Researcher: The target is a polymerase beta nucleotidyltransferase domain-containing protein from Synechococcales, possibly just one domain of it. Its site spans helices, strands and loops, and the binder is a nanobody.

Target sequence: MGADAIRTVPERWTTPRPLDASPALGPGLNPASLEAGLRRLAGRDDVQALVVFGSRASGRAQHHSDLDLLVIARQADLPPERELPLWQELRTALGDVGVPVDLLVYGRQDAAKLAGSRWHVLGHAARSGRMLYVAE

Starting nanobody: QVQLVESGGGLVQPGGSLRLSCVDSRSIFRYYQSNWYRQAPGKERELVAALLTAEIAVYADSVKGRFTISRDNAKNTVYLQMRDLKPEDTAVYYCNLKATTPRGDSPWGQGTQVTVSS

Structure prediction before any mutation:
């Protein structure tokens, strides 16, 4: 086996894509607040990609549906002591968007290890998520 | 410590139904993927249903179409609705939560017995 169990990062998470700051994600969201929040996230040096998943990615969202958002961090593996502080920084930077937010934050290799799994939300996001932003 | 309590198991005839419940007093289901596993005697524990988000469920092929996982956040409860039960569904069923961070905890319940027998 290779020396490291490194997984190939999905191309969708590494192919640069300018921020879609005004995405059509269904009803209930505050558009100005969402745009401002997305710009704050994409402006960070430690963000590799922003992926919407769940009903707002599939076009089945209702007014009160959660915003399901995956942030892929540039760092390959997040140190344990960094996980919660980073989550809090990103949740704060996103701000109030009018609905509850389910925010997932993973390092690139942490996420890649799960991207093929049908039993994990990362696998669902990799297959069916809608890319809002991918950094250079 | 997180305490998960399963209930709703029992003895049922083939073709019957049961609804399993998993309760967590700390109201943390919103921040976790919810899983149901089962373990038959002499076999390894296997994943049978997972609720990846509030809206996305995945099932093992052996139970697809017969089992439904759901969550009621107001009651801090995850359910496994089992229909058309078969003798091969006999097992101890375990609730398991998986944190949405890579290194978060993954608590387990103590299990509830389901027996499908004539």
């Amino acid at each position: 086996m290779g020396a490291d169990a490194i997984r190939t990062v999905p191309e969708r998470w590494t192919t640069p894509r300018p921020l879609d700051a005004s995405p059509a994600l269904g009803p209930g969201l505050n558009p100005a607040s969402l745009e401002a929040g997305l710009r704050r996230l994409a402006g960070r040096d430690d963000v590799q990609a922003l992926v919407v998943f769940g009903s707002r990615a599939s076009g089945r969202a209702q007014h009160h549906s959660d915003l399901d958002l995956l942030v892929i961090a540039r760092q390959a593996d997040l140190p344990p002591e960094r996980e919660l502080p980073l989550w809090q920084e990103l949740r704060t930077a996103l701000g109030d968007v009018g609905v509850p937010v389910d925010l997932l934050v993973y390092g690139r290799q942490d996420a890649a290890k799960l991207a093929g799994s049908r039993w994990h939300v990362l696998g669902h996001a990799a297959r069916s998520g809608r890319m809002l932003y991918v950094a250079e | 410590q997180v305490q998960l309590v399963e209930s709703g198991g029992g003895l049922v005839q083939p073709g019957g139904s049961l609804r399993l419940s998993c309760v967590d007093s700390r109201s943390i289901f919103r921040y976790y993927q919810s899983n149901w596993y089962r373990q038959a005697p002499g076999k390894e524990r296997e994943l049978v249903a997972a609720l990846l988000t509030a809206e996305i469920a995945v099932y093992a092929d052996s139970v697809k179409g017969r089992f439904t996982i759901s969550r009621d956040n107001a009651k801090n409860t995850v359910y496994l609705q089992m229909r058309d039960l078969k003798p091969e569904d006999t097992a101890v069923y375990y609730c398991n939560l998986k944190a949405t961070t890579p290194r978060g905890d993954s608590p387990w319940g103590q299990g509830t017995q389901v027996t499908v027998s004539s």

How should I read the results?

Modeller: All structures and binding effects here are computed, so they are plausible estimates rather than measurements. Numbering runs sequentially along each chain, without an antibody scheme.

Researcher: What does Leu52Gly do in the nanobody's CDR2?

Modeller: It is predicted to destabilize the complex greatly. Leu52 rests against target Trp119, His120 and Val121, whereas the glycine variant has no reliable pose. Removing the side chain probably takes away hydrophobic support against this stretch.

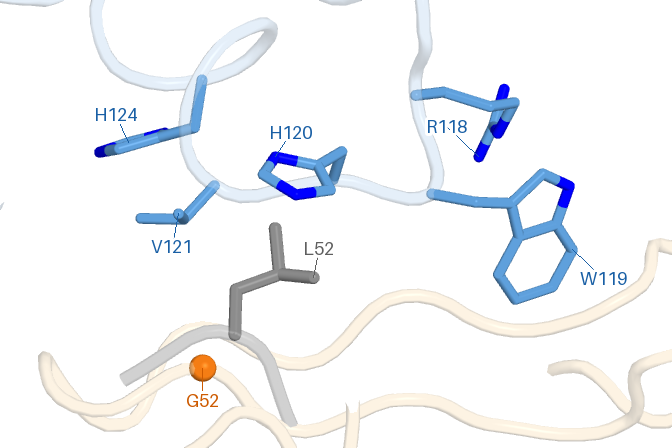
Leu52Gly laid onto the earlier pose near target Trp119, His120 and Val121, with the old side chain gray, the new one orange and target residues blue. The close-ups each come from a single predicted structure, whose polar contacts are dashed; the discussion ignores those that don't recur across predictions.

Researcher: And Lys98Thr, in CDR3?

Modeller: Predicted affinity increases, making this variant the running best. Both residues lie against target His120, so the smaller, uncharged one may simply fit more easily. Elsewhere, binder Tyr32 gains contacts with target Phe53, Asp68 and Asp102, while losses include binder Arg30's salt bridge to target Asp66.

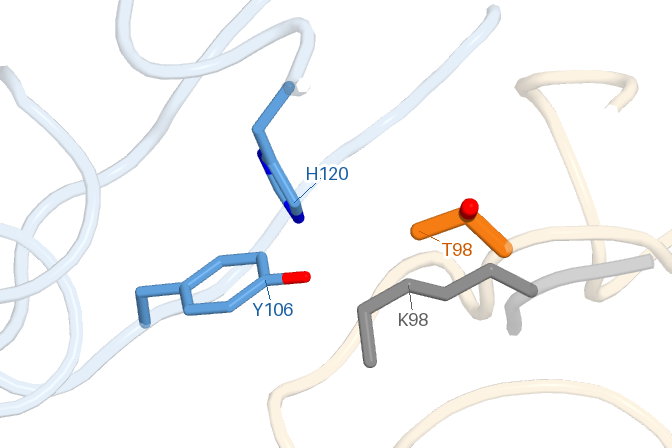
Lys98Thr with target Tyr106 and His120.

Researcher: What about Thr101Gly, in the same loop?

Modeller: Predicted affinity decreases sharply. Thr101 hydrogen-bonds to target Glu83 and packs against it and Trp87, while glycine only grazes target Glu83 and Tyr106. Binder Tyr32 also loses its new contacts. Threonine's hydroxyl and methyl seem suited to neighbouring acidic and aromatic groups, and glycine offers neither.

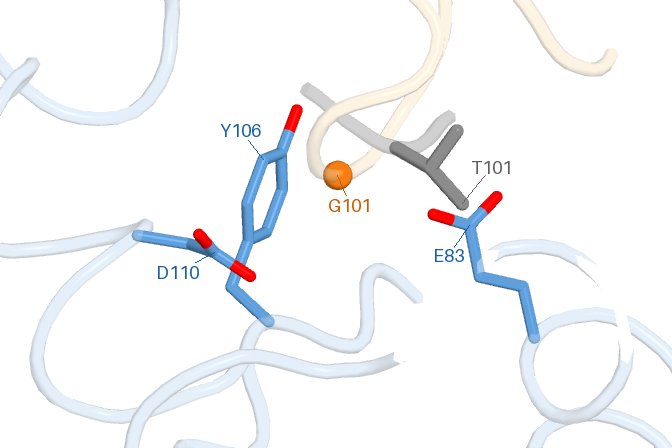
Thr101Gly, with the old binder laid onto the new pose, beside target Glu83, Tyr106 and Asp110.

Researcher: How does Thr101Arg fare?

Modeller: It is predicted to destabilize the complex. Arginine could in principle pair with target Glu83, but it loses threonine's hydrogen bond and merely brushes target Leu84 and Trp87. It may be too long here. The same binder Tyr32 contacts disappear.

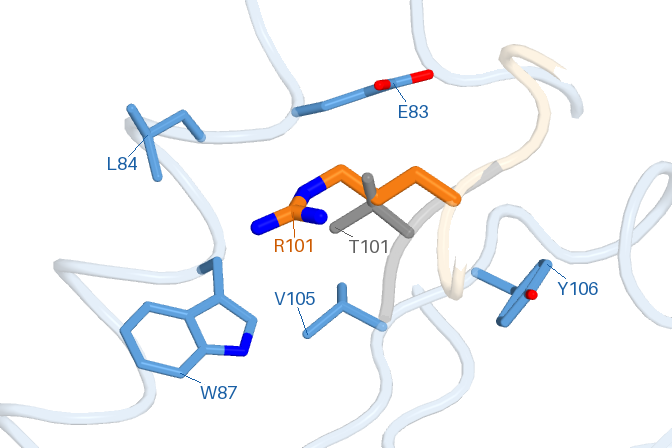
Thr101Arg with target Glu83, Leu84 and Trp87.

Researcher: What happens with Leu52Val and Pro102Asp together?

Modeller: Predicted affinity drops steeply, and no trustworthy pose emerges. In the running best, Leu52 meets target Trp119 and His120, and CDR3's Pro102 meets target Leu78, Glu83, Tyr106 and Asp110. Valine has less reach, and aspartate could be repelled by those acids, but their effects cannot be separated.

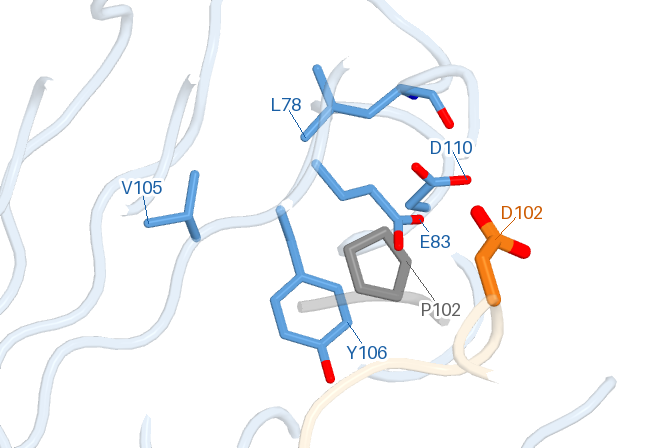
Pro102Asp laid onto the earlier pose near target Leu78, Glu83, Tyr106 and Asp110.

Researcher: And Thr101Asn?

Modeller: Predicted affinity decreases. Asparagine preserves the hydrogen bond and packing with target Glu83 but loses Trp87, suggesting that polarity alone is insufficient. The wider interface also shifts: binder Tyr32 loses contacts, and binder Glu55 gains a hydrogen bond to target Ser55 but approaches the like-charged Asp68.

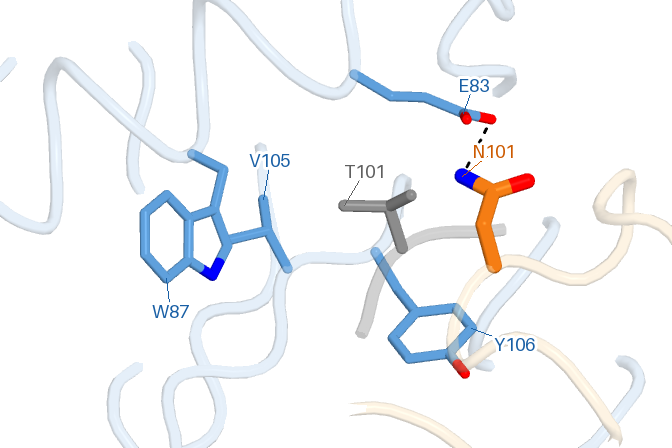
Thr101Asn with target Glu83 and Trp87.

Researcher: What of Phe29Leu in CDR1, combined with Leu52Ile?

Modeller: The pair is predicted to destabilize the complex severely. Phe29 packs against target Trp87, whereas leucine finds no lasting contact. At binder position 52, isoleucine trades target Trp119 and His120 for Val121 and His124, and binder Tyr32 again loses contacts. Both replacements stay hydrophobic, so shape probably matters, though neither can be blamed alone.

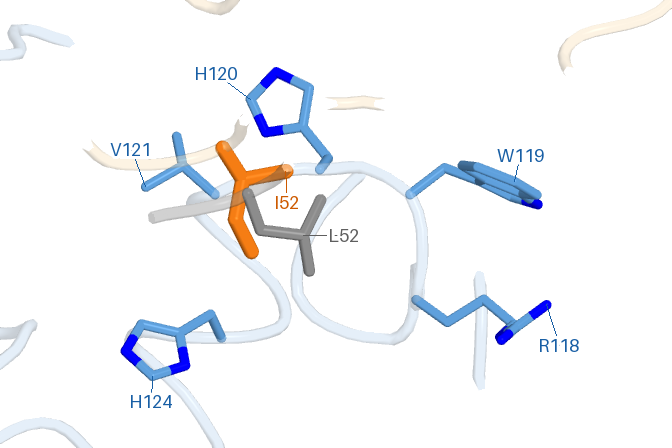
Leu52Ile with target Trp119, His120, Val121 and His124.

Researcher: How about Pro102Met?

Modeller: There is a large decrease in predicted affinity. Of proline's target partners, methionine keeps Glu83 and loses Leu78, Tyr106 and Asp110. Binder Tyr32's contacts recede too. A flexible chain probably cannot reproduce the compact ring's fit or its restraint on CDR3.

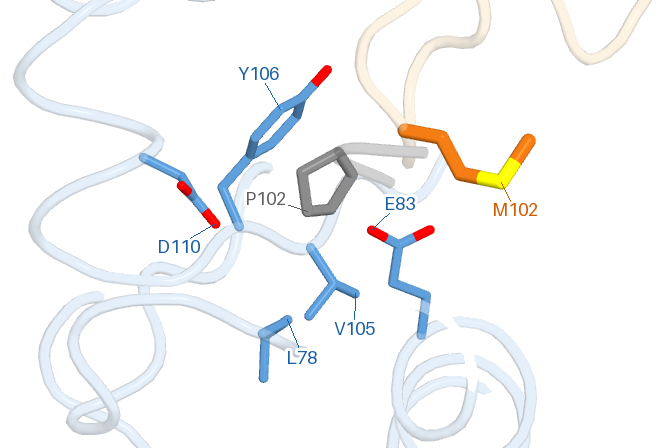
Pro102Met with target Leu78, Glu83, Tyr106 and Asp110.

Researcher: What does Tyr32Pro do in CDR1?

Modeller: It is predicted to stabilize the complex and becomes the running best. Proline keeps the packing on target Asp102 and Leu104 but gives up Phe53, Val121 and the hydrogen bond to Asp68, while binder Thr53 gains target Gly54. Contacts alone hardly explain the gain, though proline may hold the loop in a suitable shape. This also cautions against blaming earlier declines on the tyrosine's lost contacts.

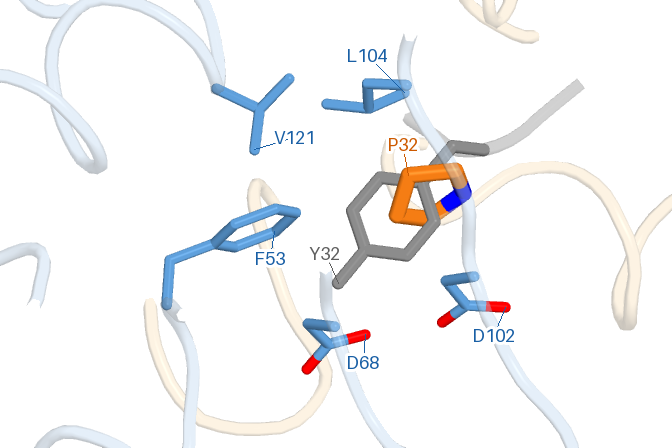
Tyr32Pro with target Phe53, Asp68, Asp102, Leu104 and Val121.

Researcher: And Glu55Leu in CDR2, with Thr100Asn in CDR3?

Modeller: Together they decrease predicted affinity. Glu55 lies against target Ser55 and Arg60 and hydrogen-bonds to Ser58, while leucine scarcely reaches Ser55. Asn100 retains threonine's contact with target Leu104 and backbone bond with Val105, adding Trp87, but binder Pro32 loses target Asp102. Leucine seems poorly matched to that polar patch, although its effect is not isolated.

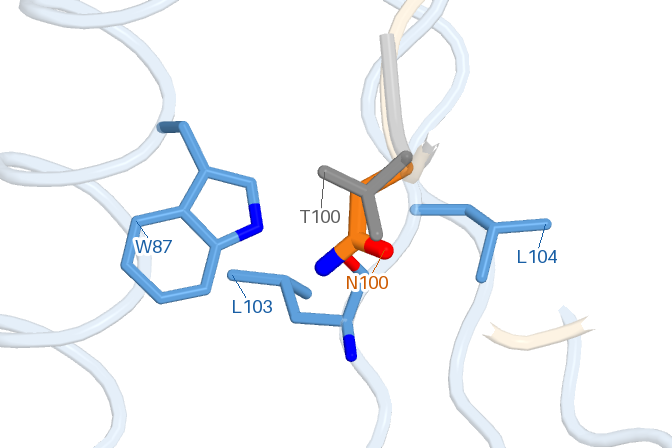
Thr100Asn with target Trp87, Leu103 and Leu104.

Researcher: What about Tyr59Arg, in CDR2?

Modeller: Predicted affinity is essentially unchanged, so the running best keeps tyrosine. Tyr59's backbone hydrogen-bonds to target Arg118, whereas arginine only skims target Arg118 and Trp119. A new bond from binder Arg103 to the backbone of target Leu78 may compensate.

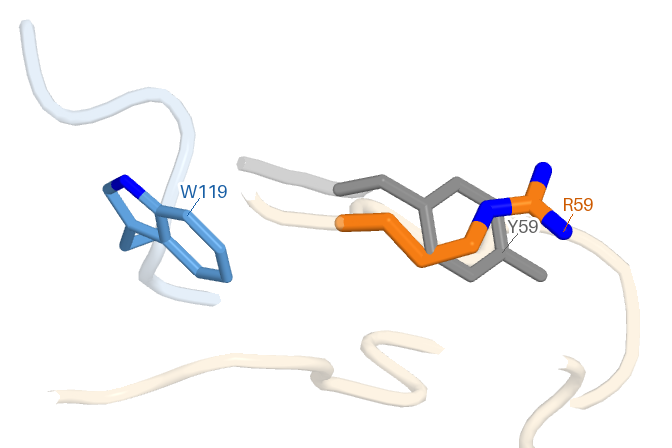
Tyr59Arg with target Trp119.

Researcher: How do Ile56Val in CDR2 and Thr98Gln fare together?

Modeller: Predicted affinity increases, and both enter the running best. Valine makes fainter contact with target His124 than isoleucine does, while glutamine, like threonine, sits against target His120. These contacts reveal neither the reason for the gain nor which replacement supplies it.

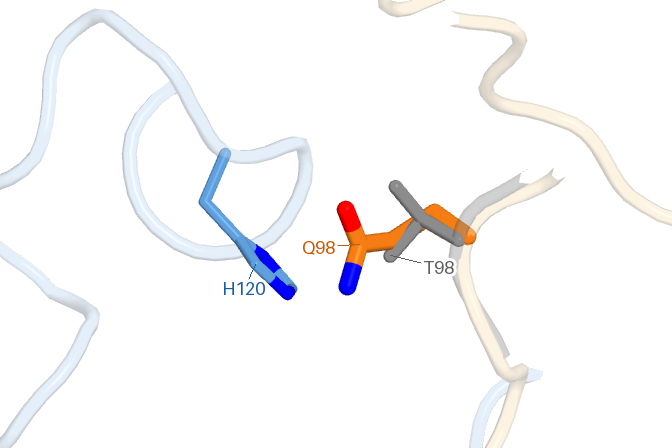
Thr98Gln with target His120.

Researcher: And Arg103Gln, in CDR3?

Modeller: It is predicted to destabilize the complex strongly. Arg103 forms salt bridges with target Glu83 and Asp110, hydrogen-bonds to Glu83 and the Leu78 backbone, and packs on Pro80. Glutamine retains only the Pro80 contact, and binder Arg30, Gln33 and Thr100 lose some packing. Losing this polar network probably loosens the loop's hold.

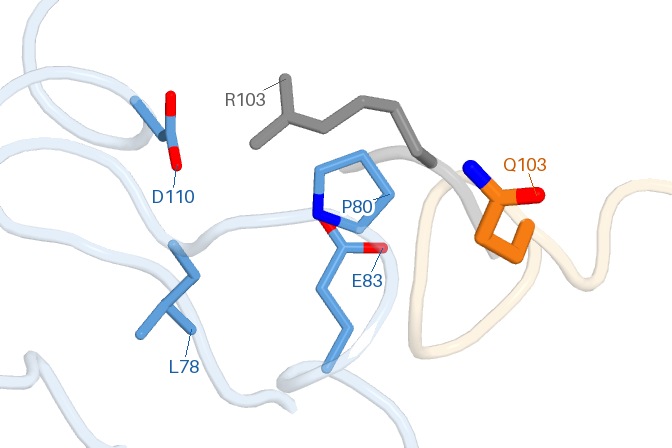
Arg103Gln with target Leu78, Pro80, Glu83 and Asp110.

Researcher: What about Phe29Tyr with Arg103Asn?

Modeller: Predicted affinity stays about level, and the running best stands. Tyrosine preserves phenylalanine's packing on target Leu84 and Trp87. Asparagine lacks the salt bridges but, unlike glutamine, hydrogen-bonds to target Glu83 through both side chain and backbone. The backbones of binder Ala99 and Gly104 also gain bonds to target Tyr106 and Glu83, respectively. Holding Glu83 may matter more than charge itself, though Tyr29 could be compensating.

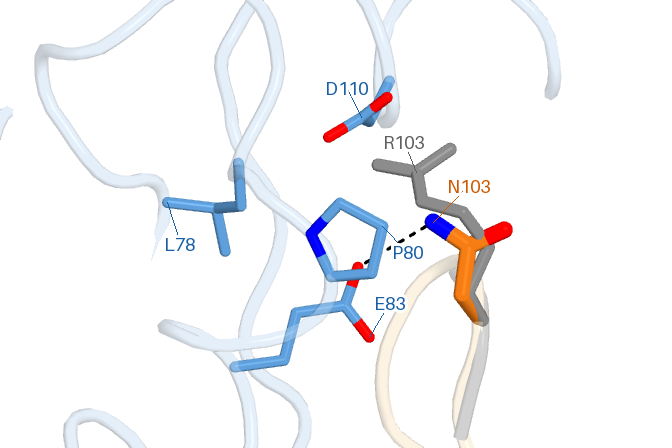
Arg103Asn with target Leu78, Pro80, Glu83 and Asp110.

Researcher: What does Pro102Glu do?

Modeller: Predicted affinity falls substantially. Proline's packing on target Glu83, Tyr106 and Asp110 gives way to a contact with Leu114 and a like-charge approach to Asp110, with mixed gains and losses elsewhere. Repulsion probably contributes, but since uncharged methionine also fares badly, losing the ring is the likelier shared cause.

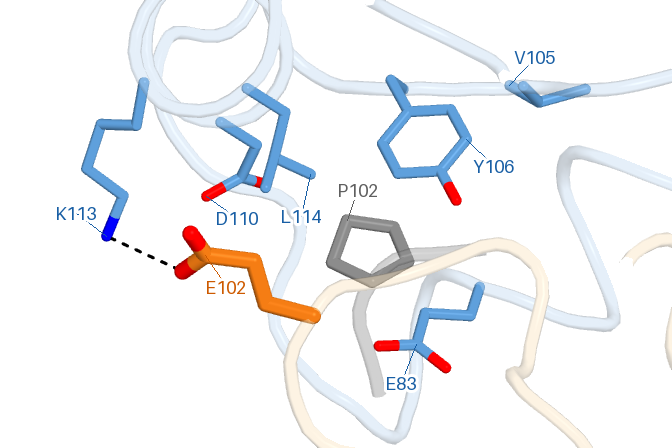
Pro102Glu with target Glu83, Tyr106, Asp110 and Leu114.

Researcher: Which design is best overall?

Modeller: The one carrying Tyr32Pro, Ile56Val and Lys98Gln, the last reached by way of threonine. Its predicted affinity is far above the starting nanobody's, and its interface is modelled with confidence.

Final nanobody: QVQLVESGGGLVQPGGSLRLSCVDSRSIFRYPQSNWYRQAPGKERELVAALLTAEVAVYADSVKGRFTISRDNAKNTVYLQMRDLKPEDTAVYYCNLQATTPRGDSPWGQGTQVTVSS

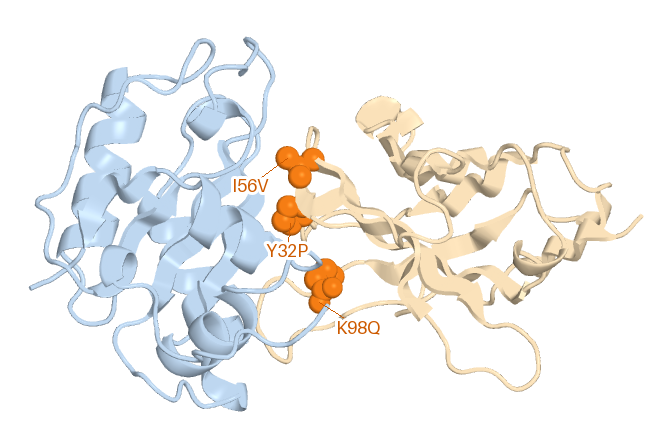
The whole final complex, with the target pale blue, the binder pale orange and side chains that differ from the start as orange spheres.

Researcher: So what does this target want from a binder?

Modeller: In CDR3, the predictions favor threonine at 101 against target Glu83 and Trp87, proline at 102 against target Tyr106, and a residue at 103 that hydrogen-bonds to target Glu83. Arginine does that, and asparagine is tolerated alongside binder Tyr29. Uncharged residues are preferred to lysine at 98, beside target His120.

In CDR1, they favor proline at 32 and, less certainly, an aromatic ring at 29 against target Trp87. Binder Arg30 pairs with target Asp66 and Asp102, and binder Gln33 bonds to the backbone of target Trp119 and Val121, though neither is varied.

Around CDR2, they favor leucine at 52 against target His120 and probably glutamate at 55 near target Ser58 and Arg60. Binder Leu47, Ala50 and Val58, also untested, cover target Trp119 with hydrophobic side chains.

They argue against glycine at binder position 52 or 101, arginine or asparagine at 101, flexible or acidic side chains at 102, and glutamine at 103.